# Mutating a Minibinder Against a CDI Immunity Protein

The target is a CDI immunity protein domain-containing protein from Thalassospira, possibly a single domain of it.

Target sequence: MYPVEAFFNRLKHEQFMVALGNFSKGLGYNPEDMTCFFPVNTVEYEGGVEQDYKYIEFWEYSSNEEVRLGFDAFMEVLTRAAEKEMNENPDAREKIQSLVLQTRQYLEGV

Starting binder, 66 residues: MSLKEMVDKARKSSFDQMALLRVLRRKYGKEKQNKIHDYFEEVESSEEFKDAELVLKKVEEILNSN

This is the structural model for those sequences.
Amino acid sequence: MYPVEAFFNRLKHEQFMVALGNFSKGLGYNPEDMTCFFPVNTVEYEGGVEQDYKYIEFWEYSSNEEVRLGFDAFMEVLTRAAEKEMNENPDAREKIQSLVLQTRQYLEGV
Amino acid sequence: MSLKEMVDKARKSSFDQMALLRVLRRKYGKEKQNKIHDYFEEVESSEEFKDAELVLKKVEEILNSN
């Protein structure tokens, strides 16, 4: 789904690892003109509490395309991107698996 | 968060610059968002961008323009 799939497809390995590290801490990531916002990022700019924003928002600046994914839908997309990344970079498999699990655990606590 | 705080963060982080631009598009529309983005691109490697008060004043001028 655009811009969600485009966000992940444009990430080189190093960028994917930075993004995933951020996600495991409940933070979004901004590669070029595309951004994903986690609940804490939205609270910072719009107020409220994290529980008011149980979605991950993907936004592309140039097109103003935005999509909000509930946490389960986000984890499905993240898991698919992570499987591709682990297949292309086998040495990173255990770290990627650990960070995906941490991301799921974080979102389950929101 | 105040406009000053958002602009200060945008000067220091590309993530926060995008977050500011999203707020500006929703509040002031595409034209003013684009002008502020163009301004940031123009000055981001200059001495002007290091001056928090100057940058904020310019952003305010753009937002108040017709």
């Amino acid at each position: 789904m655009y811009p969600v799939e485009a966000f992940f497809n444009r990430l080189k390995h190093e960028q994917f690892m930075v993004a995933l590290g951020n996600f495991s801490k409940g933070l979004g990531y901004n590669p070029e003109d595309m951004t994903c916002f986690f609940p804490v990022n939205t609270v910072e700019y719009e107020g409220g509490v994290e529980q008011d924003y149980k979605y991950i928002e993907f936004w592309e600046y140039s097109s103003n395309e935005e999509v909000r994914l509930g946490f389960d839908a986000f984890m499905e997309v993240l898991t698919r991107a992570a499987e591709k990344e682990m297949n292309e970079n086998p040495d990173a498999r255990e770290k990627i698996q650990s960070l995906v699990l941490q991301t799921r655990q974080y979102l389950e606590g929101v | 968060m105040s406009l000053k705080e958002m602009v200060d963060k945008a000067r220091k982080s590309s993530f926060d610059q995008m977050a500011l631009l999203r707020v500006l598009r929703r509040k002031y529309g595409k034209e003013k968002q684009n002008k502020i983005h163009d301004y940031f691109e123009e000055v981001e490697s200059s001495e002007e961008f290091k001056d928090a008060e100057l940058v904020l004043k310019k952003v305010e001028e753009i937002l108040n323009s017709n």

All structures and binding effects here are computed; none is measured.

The binder sits mainly on its second helix. Its Phe15 packs around the target's Tyr29 and Phe37, while its Arg22 and Arg26 pair with the target's Glu46 and Glu57. Its N-terminal region leans on the target's Glu44 and Tyr45, and its third helix meets the target's Tyr61.

Each mutant is made from, and compared with, the incumbent: the best design so far. Mutations are always in the binder.

## 1. Position 16

Problem: Does mutating aspartate 16 to tyrosine render the binder less effective?

Solution: No; it is predicted to be about equally effective, and the incumbent stays. Asp16, in helix 2, hydrogen-bonds to the target's Tyr45 but lies near like-charged Glu44. Tyrosine packs on both and hydrogen-bonds to Glu44 instead. The gains and losses may cancel.

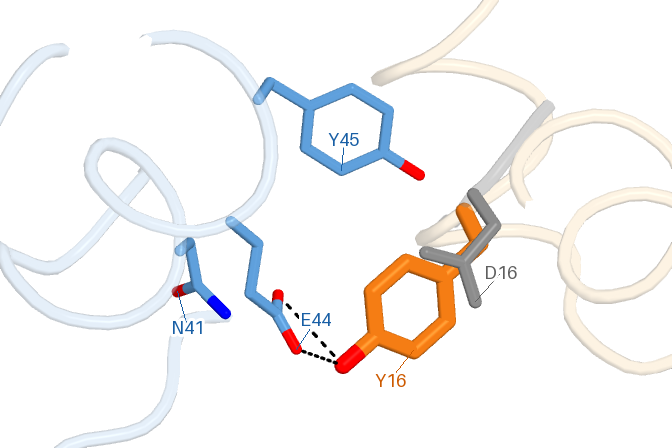
Aspartate 16 (old, gray) to tyrosine (new, orange), with the target's Asn41, Glu44 and Tyr45 in blue. The close-ups each come from a single predicted structure, whose polar contacts are dashed; the text follows the consensus of the predictions, so the two can differ.

## 2. Position 33

Problem: What does glutamine 33 to lysine do to target engagement?

Solution: Engagement is probably stronger, and this mutant becomes the incumbent. Both side chains pack from helix 3 onto the target's Tyr61, so that contact does not explain the gain. Elsewhere, the binder's Leu21 replaces Met18 against the target's Trp59, and its Arg26 loses a salt bridge to the target's Glu66. Added positive charge may suit this acidic surface.

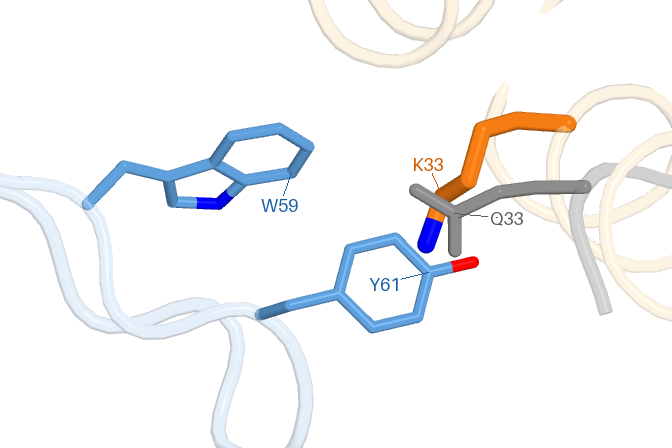
Glutamine 33 to lysine, beside the target's Trp59 and Tyr61.

## 3. Positions 6 and 9

Problem: After methionine 6 to glutamate and lysine 9 to threonine, how well does the binder bind?

Solution: Probably far less well, so both are discarded. In helix 1, Met6 and Lys9 pack on the target's Tyr45, and Lys9 pairs with its Glu44. The mutant cannot be placed reliably. Removing a positive charge and adding a negative one near this acidic helix may hurt, but neither mutation is tested alone.

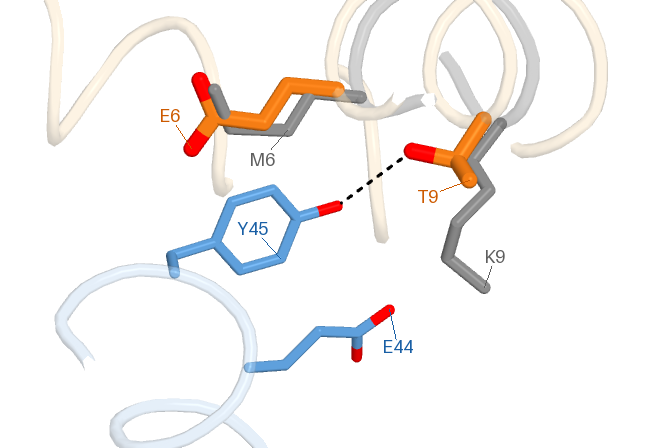
Methionine 6 to glutamate and lysine 9 to threonine, near the target's Glu44 and Tyr45.

## 4. Positions 16 and 22

Problem: Do aspartate 16 to glutamine and arginine 22 to isoleucine make the binder less effective?

Solution: Yes, far less by prediction, and the incumbent stands. Arg22, in helix 2, packs on the target's Phe37 and Trp59, hydrogen-bonds to Thr42 and pairs with Glu57. Isoleucine can supply neither polar interaction, and the mutant's position is uncertain. Since position 16 tolerates tyrosine, suspicion falls on losing the arginine.

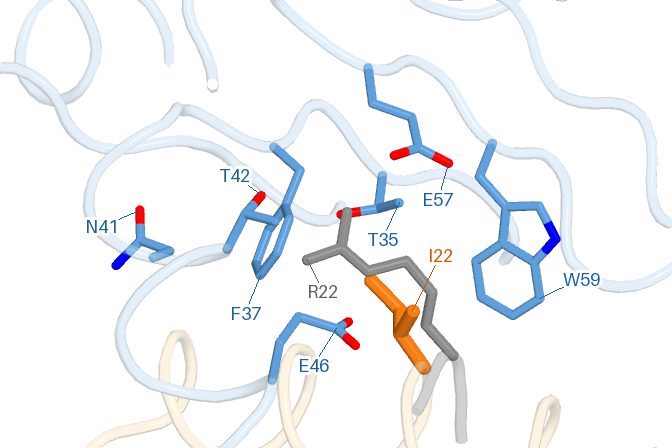
Arginine 22 to isoleucine, among target residues including Phe37, Thr42, Glu57 and Trp59.

## 5. Position 25

Problem: What consequence does arginine 25 to phenylalanine have for engagement?

Solution: Probably stronger engagement, making this the new incumbent. Arg25, in helix 2, packs on the target's Trp59, hydrogen-bonds to Asn64 and pairs with Glu66. Phenylalanine simply packs on Asn64. However, the binder's Arg26 regains the target's Glu66, and its Lys33 reaches the target's Trp59. Removing one of two adjacent arginines may let the neighbors settle more favorably.

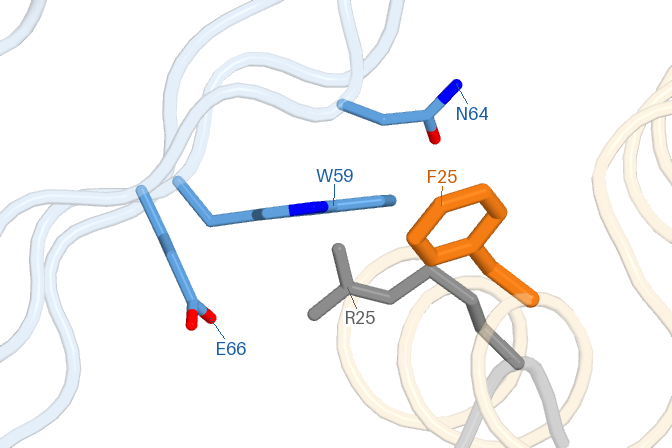
Arginine 25 to phenylalanine, with the target's Trp59, Asn64 and Glu66.

## 6. Position 14

Problem: How well does the binder bind after serine 14 to glycine?

Solution: Probably much less well; the incumbent keeps serine. Ser14, at the start of helix 2, hydrogen-bonds to the target's Asn30. With glycine, no dependable binding arrangement emerges. Losing the hydroxyl and loosening the backbone could both contribute.

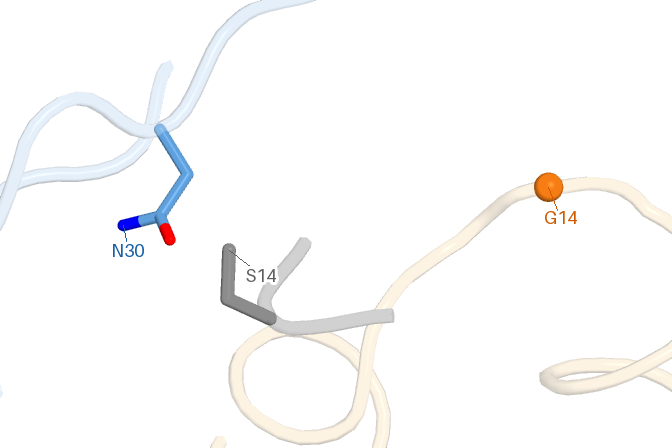
Serine 14 to glycine, overlaid on the incumbent's pose beside the target's Asn30.

## 7. Position 20

Problem: Does leucine 20 to isoleucine reduce the binder's effectiveness?

Solution: Yes, it is predicted to be less effective, and leucine stays. Both residues only graze the target's Tyr45, so the contacts do not explain the decline. Isoleucine branches close to the backbone and may fit helix 2 less comfortably.

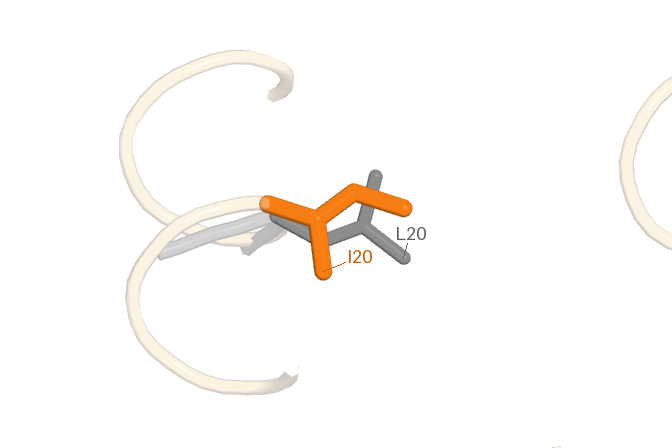
Leucine 20 to isoleucine, with no target residue near enough to draw.

## 8. Positions 1 and 33

Problem: How do methionine 1 to leucine and lysine 33 to arginine affect engagement?

Solution: Engagement is probably far weaker, and neither is kept. Leu1 preserves the N-terminal packing on the target's Glu44 and Tyr45. Arg33 keeps lysine's contacts with the target's Tyr61 but loses the packing on Trp59 and the hydrogen bond to Asn64. This suggests that shape matters at position 33 as well as charge, though Leu1 may share the blame.

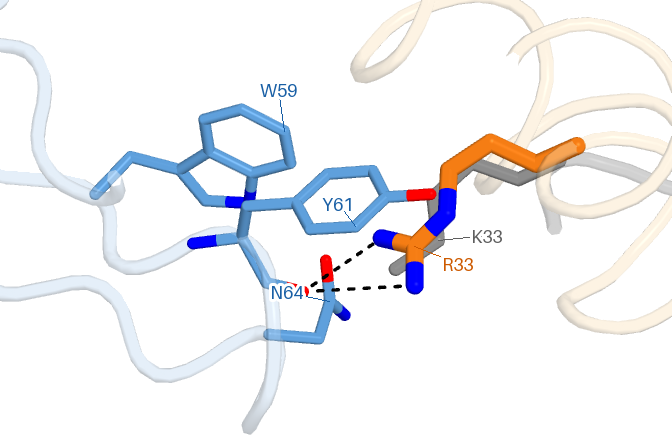
Lysine 33 to arginine, with the target's Trp59, Tyr61 and Asn64.

## 9. Positions 30 and 37

Problem: After lysine 30 to glutamate and histidine 37 to lysine, how well does the binder bind?

Solution: Probably better than before, and both mutations enter the incumbent. In helix 3, Lys30 only brushes the target's Asn64, whereas glutamate hydrogen-bonds to it. Lys37 gives up histidine's hydrogen bond to the target's Tyr61 but still packs there. The new bond may help, although the credit belongs to the pair.

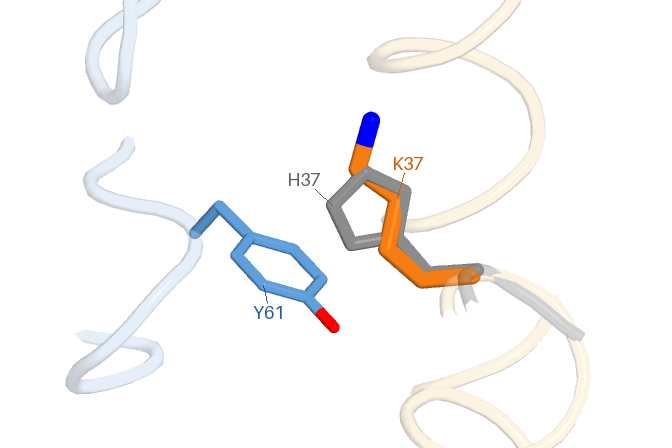
Histidine 37 to lysine, against the target's Tyr61.

## 10. Positions 20 and 54

Problem: Do leucine 20 to methionine and leucine 54 to lysine leave the binder less effective?

Solution: No; predicted binding is about equal, and the incumbent holds. Methionine, like leucine, only skims the target's Tyr45. Position 54, in helix 4, makes no consistent target contact with either side chain.

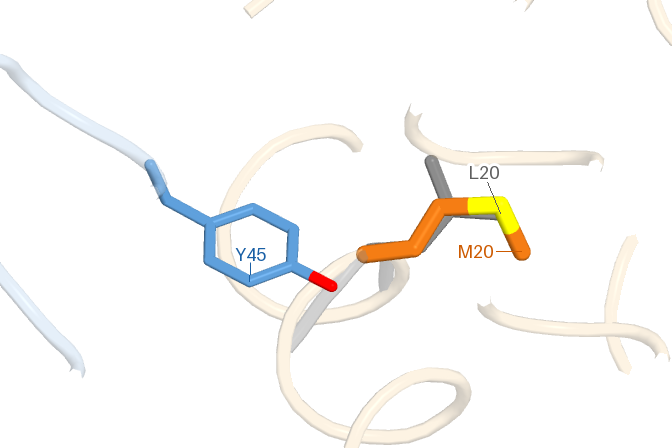
Leucine 20 to methionine, near the target's Tyr45.

## 11. Position 52

Problem: What follows for engagement from alanine 52 to leucine?

Solution: Probably little change, so alanine stays. Neither side chain has a lasting contact with the target from helix 4, and the extra hydrophobic bulk apparently gains nothing.

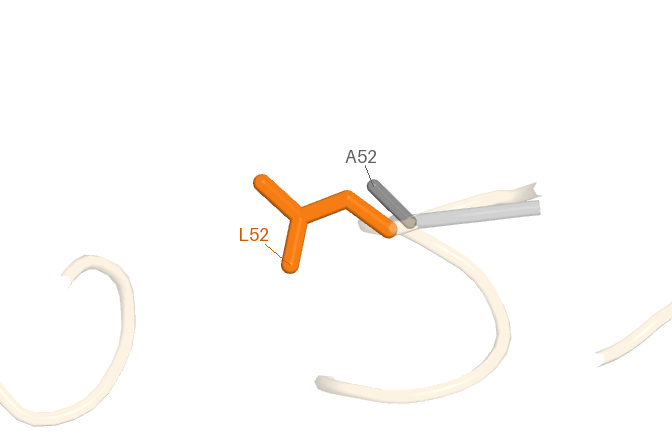
Alanine 52 to leucine, with no target residue in drawing range.

## 12. Position 20

Problem: With leucine 20 to methionine alone, how well does the binder bind?

Solution: Probably about as well as before, and the incumbent remains. Contact with the target's Tyr45 stays marginal. Like leucine, methionine lacks branching next to the backbone, which may explain why it is tolerated where isoleucine is not.

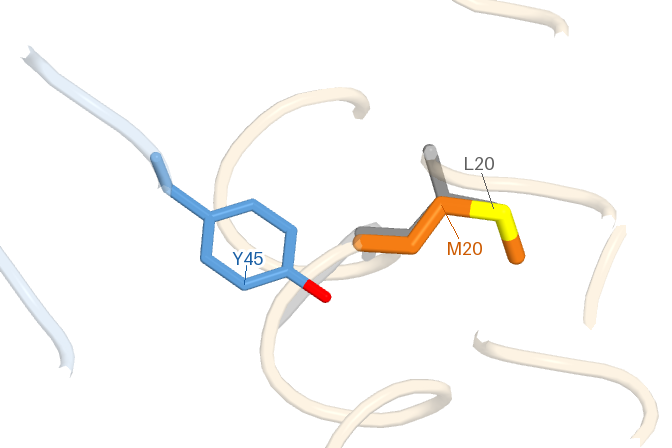
Leucine 20 to methionine, beside the target's Tyr45.

## 13. Positions 20 and 58

Problem: Is the binder less effective with leucine 20 to methionine and lysine 58 to arginine?

Solution: No, it is computed to be about as effective, and neither mutation is adopted. Met20 again grazes the target's Tyr45. The swap in helix 4 preserves charge at a position without steady target contact.

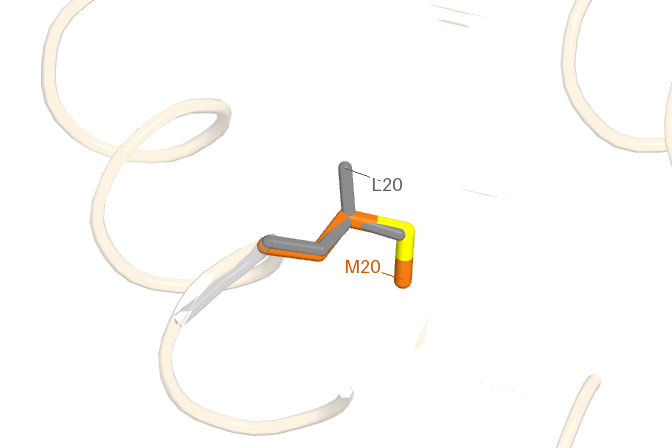
Leucine 20 to methionine, with no target residue close enough to show.

## 14. Positions 14 and 22

Problem: What do serine 14 to threonine and arginine 22 to alanine mean for engagement?

Solution: Probably weaker engagement, so the incumbent stands. Threonine keeps a hydroxyl yet loses serine's hydrogen bond to the target's Asn30. Alanine still packs on the target's Phe37 and Trp59 but forfeits arginine's salt bridges to Glu46 and Glu57. Either loss could account for the decline.

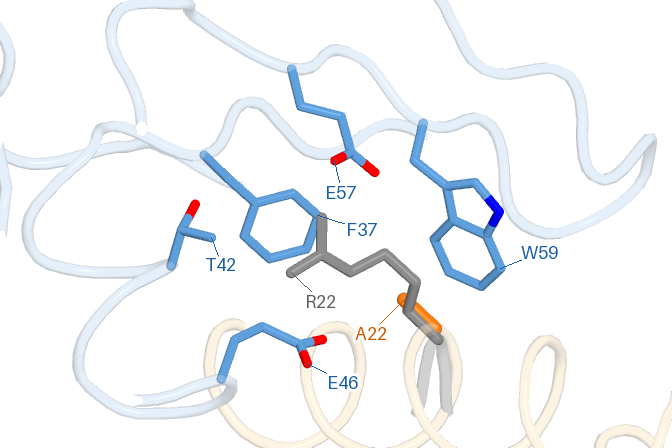
Arginine 22 to alanine, with the target's Phe37, Thr42, Glu46, Glu57 and Trp59.

## 15. Positions 22 and 26

Problem: After arginine 22 to methionine and arginine 26 to serine, how well does the binder bind?

Solution: Probably far less well, and both are rejected. A helical turn apart, these arginines pair with the target's Glu46 and Glu57, and Arg26 also reaches Glu66. The mutant has no trustworthy placement, plausibly because neutral side chains leave this acidic cluster without its partners.

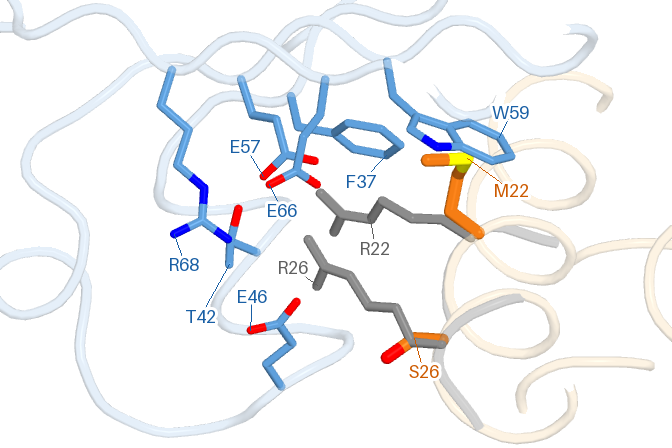
Arginine 22 to methionine and arginine 26 to serine, overlaid on the incumbent's pose near the target's Glu46, Glu57 and Glu66.

## 16. Positions 15 and 34

Problem: Do phenylalanine 15 to leucine and asparagine 34 to aspartate render the binder less effective?

Solution: Yes, less effective in the prediction; the incumbent stays. Leucine retains phenylalanine's packing on the target's Gly28, Tyr29 and Phe37 but loses Asn30, Thr35 and Asn41. Asp34, in helix 3, preserves the hydrogen bond to the target's Tyr61. The binder's Arg22 also loses its bridge to the target's Glu46. Reduced packing is a plausible cause, though the added negative charge could contribute.

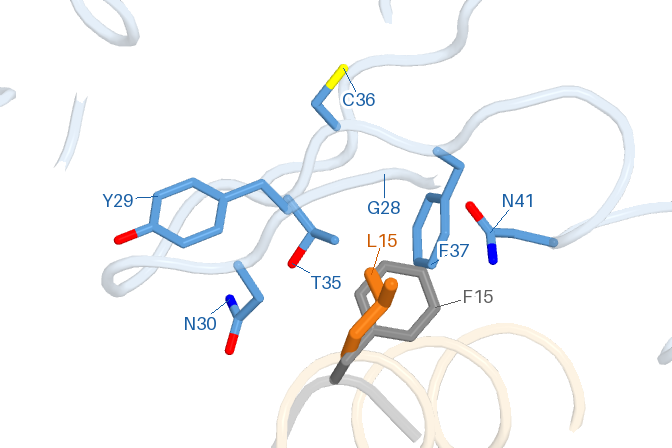
Phenylalanine 15 to leucine, among target residues including Gly28, Tyr29, Asn30, Thr35 and Phe37.

## 17. Position 26

Problem: What is the consequence of arginine 26 to methionine for engagement?

Solution: Probably much weaker engagement, so arginine stays. This mutation alone leaves the binder without a convincing placement. Methionine is long but cannot form salt bridges with the target's Glu46, Glu57 and Glu66. Those attractions apparently outweigh arginine's repulsion from the target's nearby Arg68.

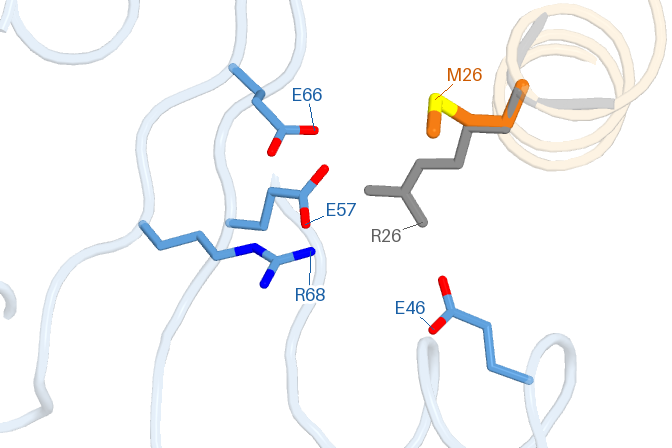
Arginine 26 to methionine, overlaid on the incumbent's pose with the target's Glu46, Glu57, Glu66 and Arg68.

## 18. Positions 6 and 22

Problem: How well does the binder bind after methionine 6 to valine and arginine 22 to methionine?

Solution: Probably far less well, and neither is kept. Val6 still packs on the target's Tyr45. Met22 keeps the packing on the target's Phe37 and Trp59 but loses the salt bridges to Glu46 and Glu57. Every mutant lacking Arg22 fares worse, which points to its charge, although each also carries a second mutation.

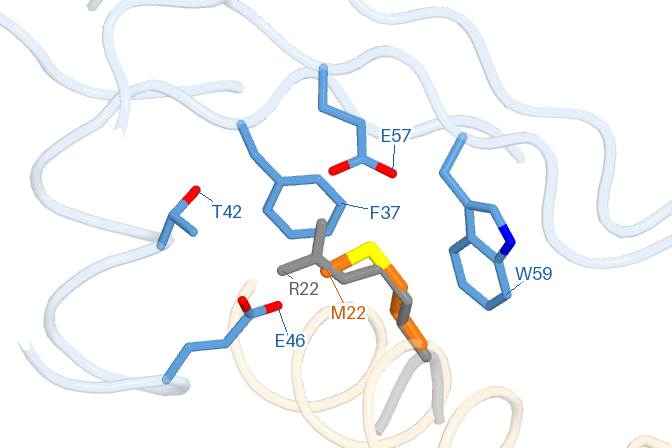
Arginine 22 to methionine, with the target's Phe37, Thr42, Glu46, Glu57 and Trp59.

## The Final Design

The best design is mutant 9. It combines arginine 25 to phenylalanine, lysine 30 to glutamate, glutamine 33 to lysine and histidine 37 to lysine. Its interface is modelled with confidence, and it is predicted to bind far better than the starting design.

Final sequence: MSLKEMVDKARKSSFDQMALLRVLFRKYGEEKKNKIKDYFEEVESSEEFKDAELVLKKVEEILNSN

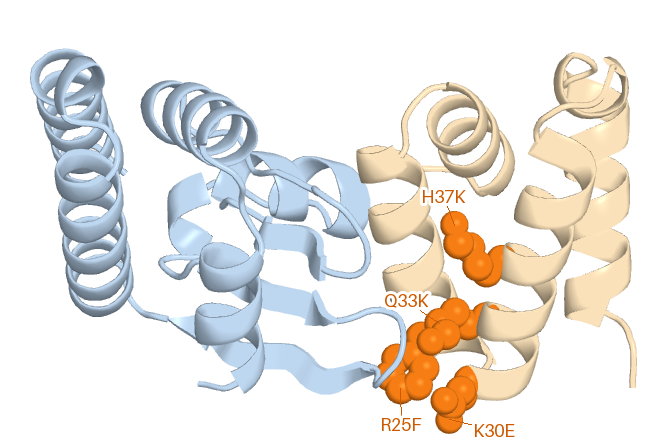
The final complex, with the target pale blue, the binder pale orange and side chains that differ from the start as orange spheres.

## What This Target Wants

The predictions favor arginines at binder positions 22 and 26, facing the target's acidic cluster of Glu46, Glu57 and Glu66. They also favor serine at position 14, bonded to the target's Asn30, and probably a large aromatic ring at position 15.

Around the target's Trp59, Tyr61 and Asn64, they favor the binder's Phe25 and Lys33, with Glu30 and Lys37 as a pair. Near the target's Glu44 and Tyr45, the binder's Met6 and Lys9 appear worth keeping.

They disfavor neutral replacements for the two arginines, glycine at position 14, isoleucine at position 20 and possibly arginine at position 33. Tyrosine at position 16, methionine at position 20 and the helix 4 mutations tried offer no clear predicted gain.